Client: My target is an NlpC/P60 domain-containing protein from Bacteroidota: MLESGITKISLLPVRSEPRQQAELVTQLLFGEMYTIHEKQGEWLRIVTHSDQYSGFINVSQHSPLDARTARDLENSDKSVVLDLVHSITENDRKFPVSIGSILYHFDGVTARIGKDKYHFSGKTIPSGQGFGQPDMIIKLAMKLLHAPYLWGGRGPFGIDCSGFVQLVYRCAGVELPRDAWQQAATGKTLHFIHEARAGDLAFFSNEEGRIIHVGMLMGDGTIIHASGMVRIDTIDHYGIFRKDIRKYSHQLRIIKRIL

My starting binder is a nanobody: QVQLVESGGGSVQAGGSLRLSCAASGTTSKIVFVGWFRQAPGKEREGVAALQTKNRDTYYADSVKGRFTVSLDNAKNTVYLQMNSLKPEDTALYYCAALLAPTPAPLSRYLYDYWGQGTQVTVSA

Co-folded model of the target and the binder:
């Protein structure tokens, strides 16, 4: 049986190689679990539970999770943090958590991971709740407006295009895969942009036809997406038009409806 | 469990072509990427090419772009590496490998779960 871990720090970097200089491939948020596949010195090769992503974490940031506790957490009610950033406290240790973090056994005041208790006074929503209301998903996306782009990022201080969509949808009650190409295989395909409504996802390709970008349609001829920063731009059947530079920046490939 | 068997290696003069095959068996439906790696004497194993098995997206190291092509035959559970315009520096032991998880870095040798035994490619000047 493989060993498990859980993220008990604000944000856990996951890298492509067992080195600090290696490419960031994703980040785990507080409460996200992973399975350990291999140990190489100071590094652990893991697979994440929520989106099945593979990469390396440093042992100094690893929090072991025994099998009984892992099963308990997997079967428990979960709450999703809605604040961009909010403090959480374990005994005397106070630290930040960010939007999309997961709290287990949360009663409105206290969450638990095994015997460890966490006091949290911020805003949450029960996991899986929240669904099908376009105004809600727009409000969630707008919380992240202007967040800087970071390849591999999943937080308000650095986020990539598919990470942005993933976090917004988690808060809206839907777990999406990590990468844009995986997200593009989800949901119902729309054939024309005029059929789209707020919350629908638009995917963009490079010249080779590979999906390289994703954003969320706002229902008013605009798209919110992480490109340089989380920003709102005009979209039409050709793609995203950047008014500030008077150019199309992304070529539209496919539109998907999840909700 | 996944098993991988490479074939198609051999000797060829510079400018020539070879086609390597990687036959996969076992729980092949779980494979997300098949990657080709190579290791020349005295060097570290390096990523050459990779293919995402469901959507057929391909990835290439800069040193082989335009010369190598990776493809998949679903009916045979076989991935091919077509190597054209071969150079002496392409001489290496070539491995195929399978990765059962998504990644934006499919050329990272560190991420792969299963490996073949390798097939030798020798390119003479």
């Amino acid at each position: 049986m493989l060993e498990s871990g859980i993220t008990k720090i604000s944000l856990l970097p996951v890298r492509s190689e067992p080195r600090q200089q290696a490419e960031l491939v994703t980040q785990l948020l507080f409460g996200e679990m992973y399975t350990i596949h291999e140990k190489q010195g100071e590094w652990l090769r893991i697979v994440t539970h929520s989106d099945q992503y593979s990469g390396f974490i440093n042992v100094s940031q690893h929090s072991p999770l025994d099998a009984r506790t892992a099963r308990d957490l997997e079967n428990s009610d979960k709450s999703v943090v809605l604040d961009l950033v909010h403090s959480i406290t374990e005994n005397d240790r106070k630290f930040p958590v960010s939007i999309g973090s997961i709290l287990y056994h949360f009663d409105g005041v206290t969450a638990r991971i095994g015997k460890d208790k966490y006091h949290f006074s911020g805003k949450t929503i029960p996991s899986g709740q929240g669904f099908g209301q376009p105004d809600m998903i727009i409000k969630l996306a707008m919380k992240l407006l202007h967040a800087p782009y970071l390849w591999g990022g999943r937080g308000p201080f650095g986020i990539d295009c598919s990470g942005f969509v993933q976090l917004v949808y988690r808060c809206a009650g839907v777990e999406l895969p990590r990468d844009a190409w995986q997200q593009a295989a989800t949901g119902k395909t729309l054939h024309f942009i005029h059929e789209a409504r707020a919350g629908d996802l638009a995917f963009f390709s490079n010249e080779e036809g590979r999906i390289i970008h994703v954003g969320m349609l706002m229902g008013d001829g605009t798209i919110i997406h992480a490109s340089g920063m989380v920003r709102i731009d005009t979209i039409d059947h050709y793609g995203i038009f950047r008014k500030d530079i008077r150019k199309y920046s992304h070529q539209l490939r496919i539109i998907k409806r999840i909700l | 469990q996944v098993q991988l068997v490479e074939s198609g290696g051999g000797s060829v003069q510079a400018g020539g072509s070879l086609r390597l095959s990687c036959a996969a068996s076992g729980t092949t439906s779980k494979i997300v990427f098949v990657g080709w790696f190579r290791q020349a004497p005295g060097k570290e194993r390096e990523g050459v090419a990779a293919l995402q098995t469901k959507n057929r997206d391909t990835y290439y190291a800069d040193s082989v772009k335009g010369r190598f092509t990776v493809s998949l035959d679903n009916a045979k559970n076989t991935v091919y590496l077509q190597m054209n315009s071969l150079k002496p520096e392409d001489t290496a032991l070539y491995y195929c490998a399978a990765l059962l998880a998504p990644t934006p870095a499919p050329l990272s040798r560190y991420l792969y779960d299963y490996w073949g035994q390798g097939t030798q490619v020798t390119v003479s000047a």

Where does it sit?

Consultant: Its CDR3 lies along target residues Gln52 to Phe56, while CDR1 and CDR2 meet target Trp181 and CDR2 reaches Arg210. Numbering is sequential along each chain, not by antibody convention. All structures and outcomes here are computed; none is measured.

Client: How do P102G, S108N and R109K together affect binding?

Consultant: Negatively, by prediction. Binder Pro102 rests against target Gln52, Tyr53 and Gln182, binder Ser108 hydrogen-bonds to the target's Ser16 backbone, and binder Arg109 has no steady partner. The new design cannot be placed reliably, so no single change takes the blame.

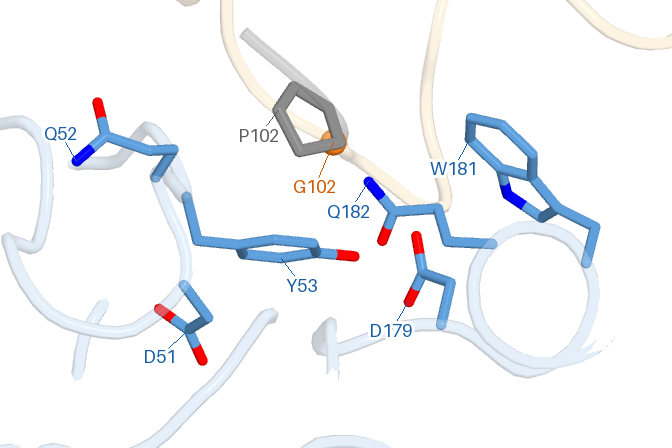
P102G, with the old side chain gray, the new residue orange and target residues, including Gln52, Tyr53 and Gln182, blue. Dashes in these pictures mark polar contacts in a single prediction; the discussion ignores those that don't recur across predictions.

Client: Is A101Q with P102F predicted to strengthen or weaken binding?

Consultant: To weaken it. Binder Ala101 touches target Ser54, next to the proline's contacts. Two larger side chains may crowd that strand, but the design has no dependable pose to confirm it.

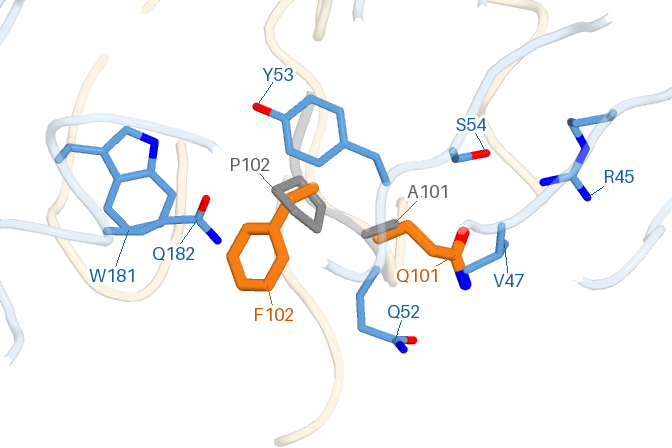
A101Q and P102F, with target Val47, Gln52, Tyr53 and Ser54.

Client: Relative to the incumbent, is the D57E, P102L and Y110K design tighter or looser?

Consultant: Looser, as modelled. Binder Asp57 lies against target Arg210, and binder Tyr110 covers target Glu17, Pro18 and Phe56. Losing that ring along with Pro102 could cost packing, though the new contacts are uncertain.

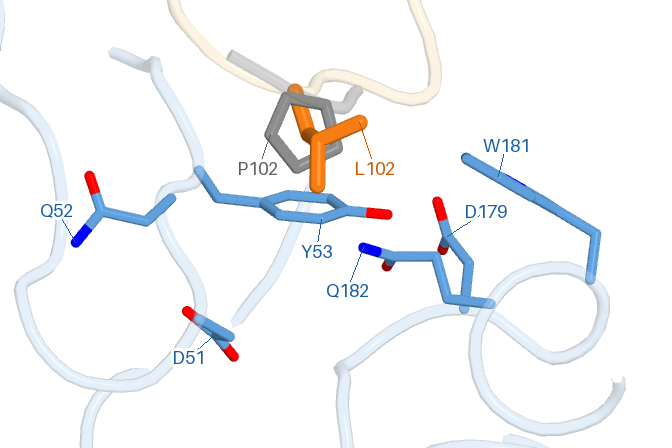
P102L, with target Gln52, Tyr53 and Trp181.

Client: I only have budget for designs that improve binding. Does P102E with P104S qualify?

Consultant: It does; predicted binding rises greatly, making this the incumbent. The binder's prolines supplied packing, Pro104 against target Val25, Tyr53 and Trp151. Now Glu102 makes backbone-to-backbone hydrogen bonds with target Gln52 and Ser54, while Ser104 has a backbone hydrogen bond to Tyr53 and still touches Trp151. Binder Asn55 and Ala101 also gain contact with target Trp181 and Val47, respectively.

Proline lacks a backbone NH, so replacing it plausibly lets the loop pair with the strand, despite Glu102 approaching the target's similarly charged Asp179. The two changes share the credit.

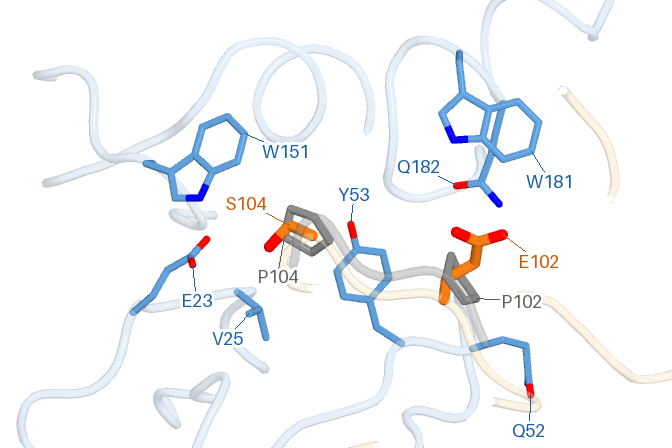
P102E and P104S, with target Val25, Gln52, Tyr53 and Trp151.

Client: What do Q52I, A101S and Y110L do to affinity?

Consultant: They lower predicted affinity. The binder adopts another pose: its residue 52 leaves target Trp181 for His191, 101 trades Val47 and Ser54 for a hydrogen bond to Arg253, and 110 moves from the Pro18 patch to Gln251.

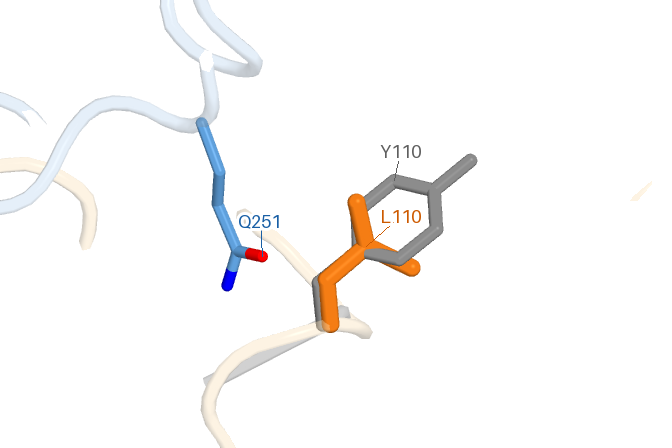
Y110L, with target Gln251 and the old binder laid onto the new pose.

Client: What's the effect of Q52M alone?

Consultant: Negative, by prediction. Binder residue 52 touches target Trp181 as either glutamine or methionine, but binder Ala101 loses target Val47. The greasier side chain may shift how the loops sit.

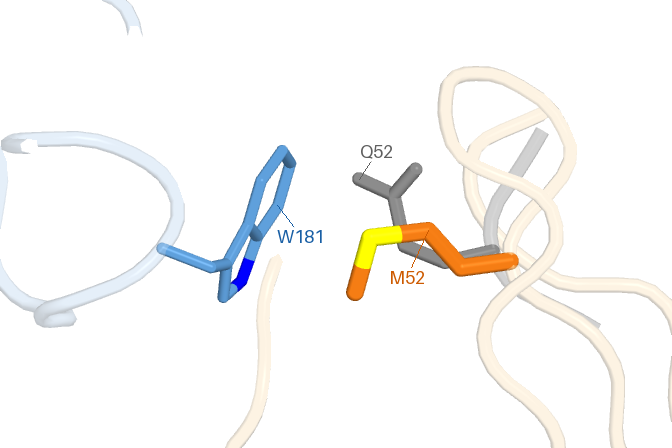
Q52M, with target Trp181.

Client: Does A101H strengthen or weaken binding?

Consultant: It is predicted to strengthen it, and is carried forward. Binder Ala101 touches target Val47 and Ser54; His101 leans on Val47. The ring may cover that nonpolar side chain more fully, though no new partner explains the gain.

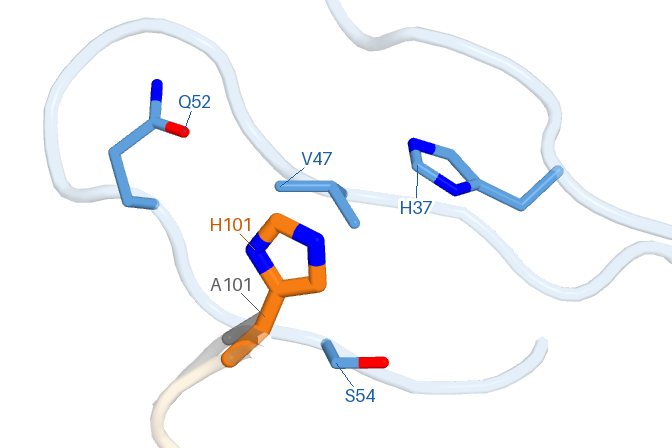
A101H, with target His37, Val47 and Ser54.

Client: Is T103M with Y110H tighter or looser than the incumbent?

Consultant: Far looser, as modelled. Binder Thr103 only grazes target Val25, Tyr53 and Ser54, while Tyr110 covers the target's Pro18 patch. Methionine might crowd the strand, or the more polar histidine might suit the patch poorly; no trustworthy pose emerges to decide.

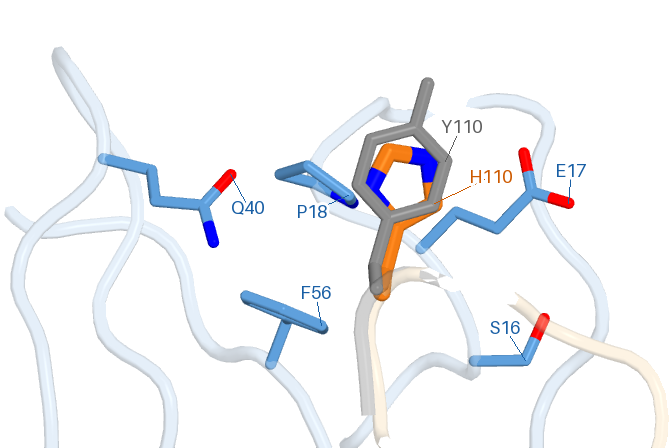
Y110H laid onto the earlier design's pose, with target Glu17, Pro18 and Phe56.

Client: Does Y59Q with L111V earn a place in my budget?

Consultant: No; expected binding falls sharply. Binder Tyr59 just brushes target Arg210, whereas binder Leu111 nestles against target Arg45, Gly55 and Phe56. The shorter valine may not reach, but its placement is uncertain and neither change is isolated.

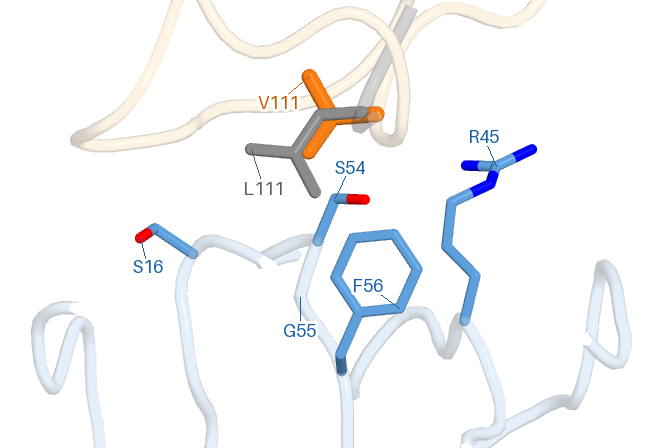
L111V, with target Arg45, Gly55 and Phe56.

Client: What does Y110P do to affinity?

Consultant: It lowers predicted affinity greatly. The binder loses the aromatic ring facing target Glu17, Pro18 and Phe56, and finds no convincing pose. Proline offers less surface and restricts the backbone, either of which could hurt this loop.

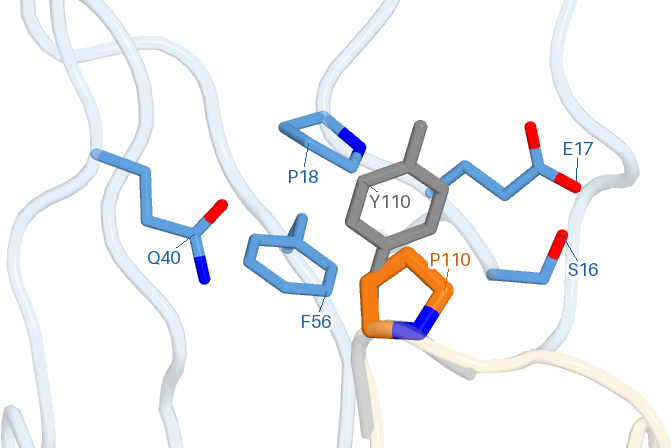
Y110P laid onto the earlier design's pose, with target Glu17, Pro18 and Phe56.

Client: What's the effect of T58P, E102G and Y110P together?

Consultant: Positive, by prediction, and all three join the incumbent. Binder Pro58 keeps the backbone hydrogen bond to target Arg210. Gly102 pairs with the backbone of target Gln52 and Ser54 without putting a negative charge near Asp179, and Pro110 takes over the tyrosine's partners. Binder Ser104 gains a hydrogen bond to target Glu23, binder Leu111 reaches target Ser54, and binder Val32 replaces Asn55 against target Trp181.

Since Y110P alone fares badly, context matters. Glycine may relieve repulsion or let the loop accommodate proline, but its contribution cannot be separated from that of T58P.

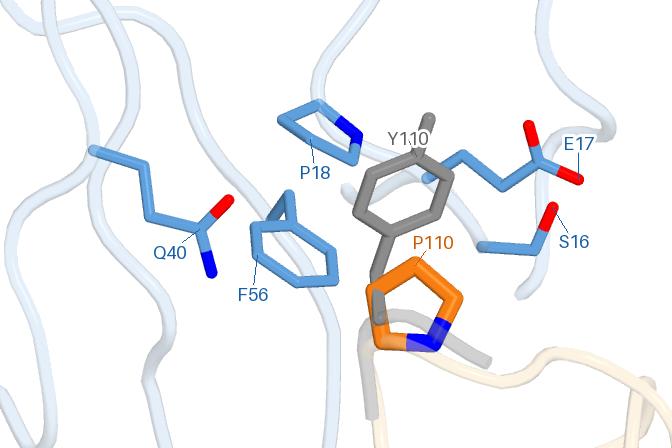
Y110P, with target Glu17, Pro18 and Phe56.

Client: Do G102F, P110V and D113Y strengthen or weaken binding?

Consultant: They are predicted to weaken it severely. They remove the salt bridge from binder Asp113 to target Arg45, add bulk where Gly102 pairs with the strand, and alter the residue facing target Pro18. Without a reliable pose, any could be responsible.

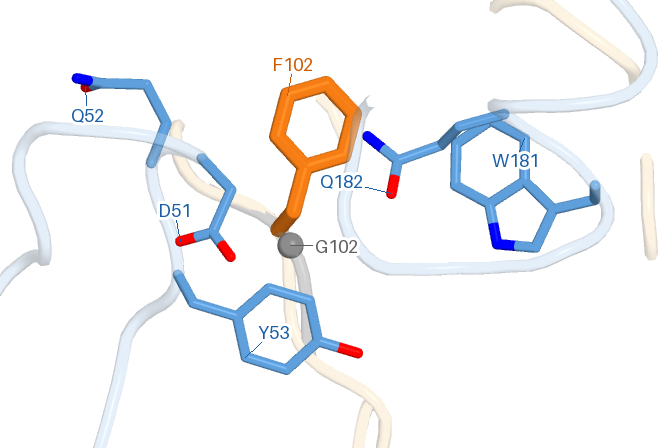
G102F, with target Gln52, Tyr53 and Trp181.

Client: Is the F33E, S104N and S108N design tighter or looser?

Consultant: Much looser, as modelled. Binder Ser104 hydrogen-bonds to target Glu23 and Tyr53, and binder Ser108 to target Ser16; the binder's Phe33 has no lasting target contact. Asparagine may be too long for the serines' places, or glutamate may unsettle the binder. The new contacts remain unresolved.

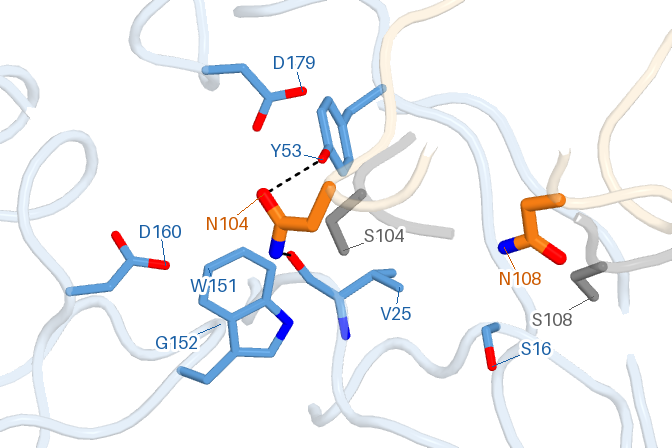
S104N and S108N, with target Ser16, Tyr53 and Trp151.

Client: Does F33L qualify for my budget?

Consultant: It doesn't; predicted binding drops steeply. Neither side chain steadily touches the target, and binder Gln52 and Asn55 even gain a hydrogen bond and packing, respectively, with target Trp181. The contacts don't explain the loss; Phe33 perhaps supports the binder's own loops.

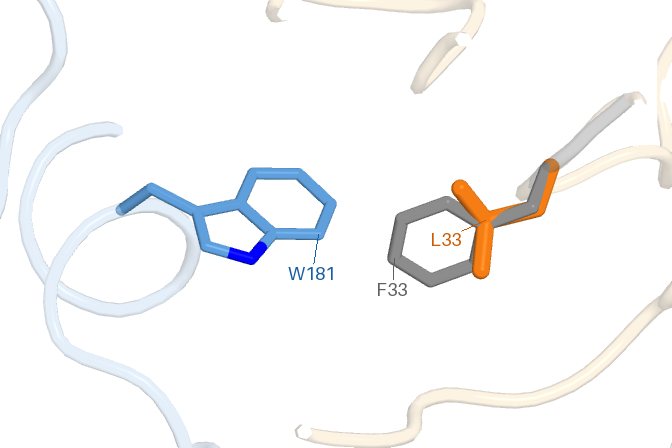
F33L, with target Trp181.

Client: Which design is best overall?

Consultant: The one carrying T58P, A101H, P102G, P104S and Y110P, predicted to bind far better than the start, with a confidently modelled interface: QVQLVESGGGSVQAGGSLRLSCAASGTTSKIVFVGWFRQAPGKEREGVAALQTKNRDPYYADSVKGRFTVSLDNAKNTVYLQMNSLKPEDTALYYCAALLHGTSAPLSRPLYDYWGQGTQVTVSA

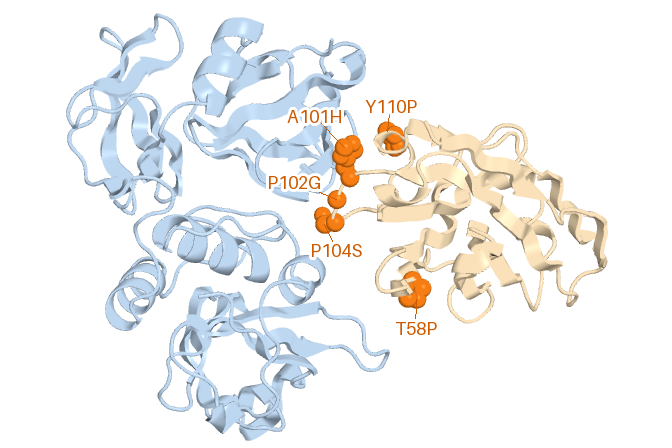
The whole final complex, with the target pale blue, the binder pale orange and side chains that differ from the start as orange spheres.

Client: What does this target want from a binder?

Consultant: The predictions favor a CDR3 whose backbone pairs with target Gln52 to Ser54, with glycine at binder position 102, a small hydrogen-bonding serine at 104, and histidine at 101 against target Val47. Further along, they favor keeping binder Ser108 at target Ser16, Leu111 against target Phe56, and an acid at 113 for target Arg45, though none of these three is varied alone. Position 110 suits tyrosine, or proline when accompanied by Pro58 and Gly102. At the edges, binder Val32 and Gln52 meet target Trp181, and binder residues 57 to 59 meet Arg210.

They disfavor keeping both prolines at 102 and 104, methionine at binder 52, and replacing binder Phe33. Designs with bulky hydrophobic residues at 102 also fare poorly, though always alongside other changes.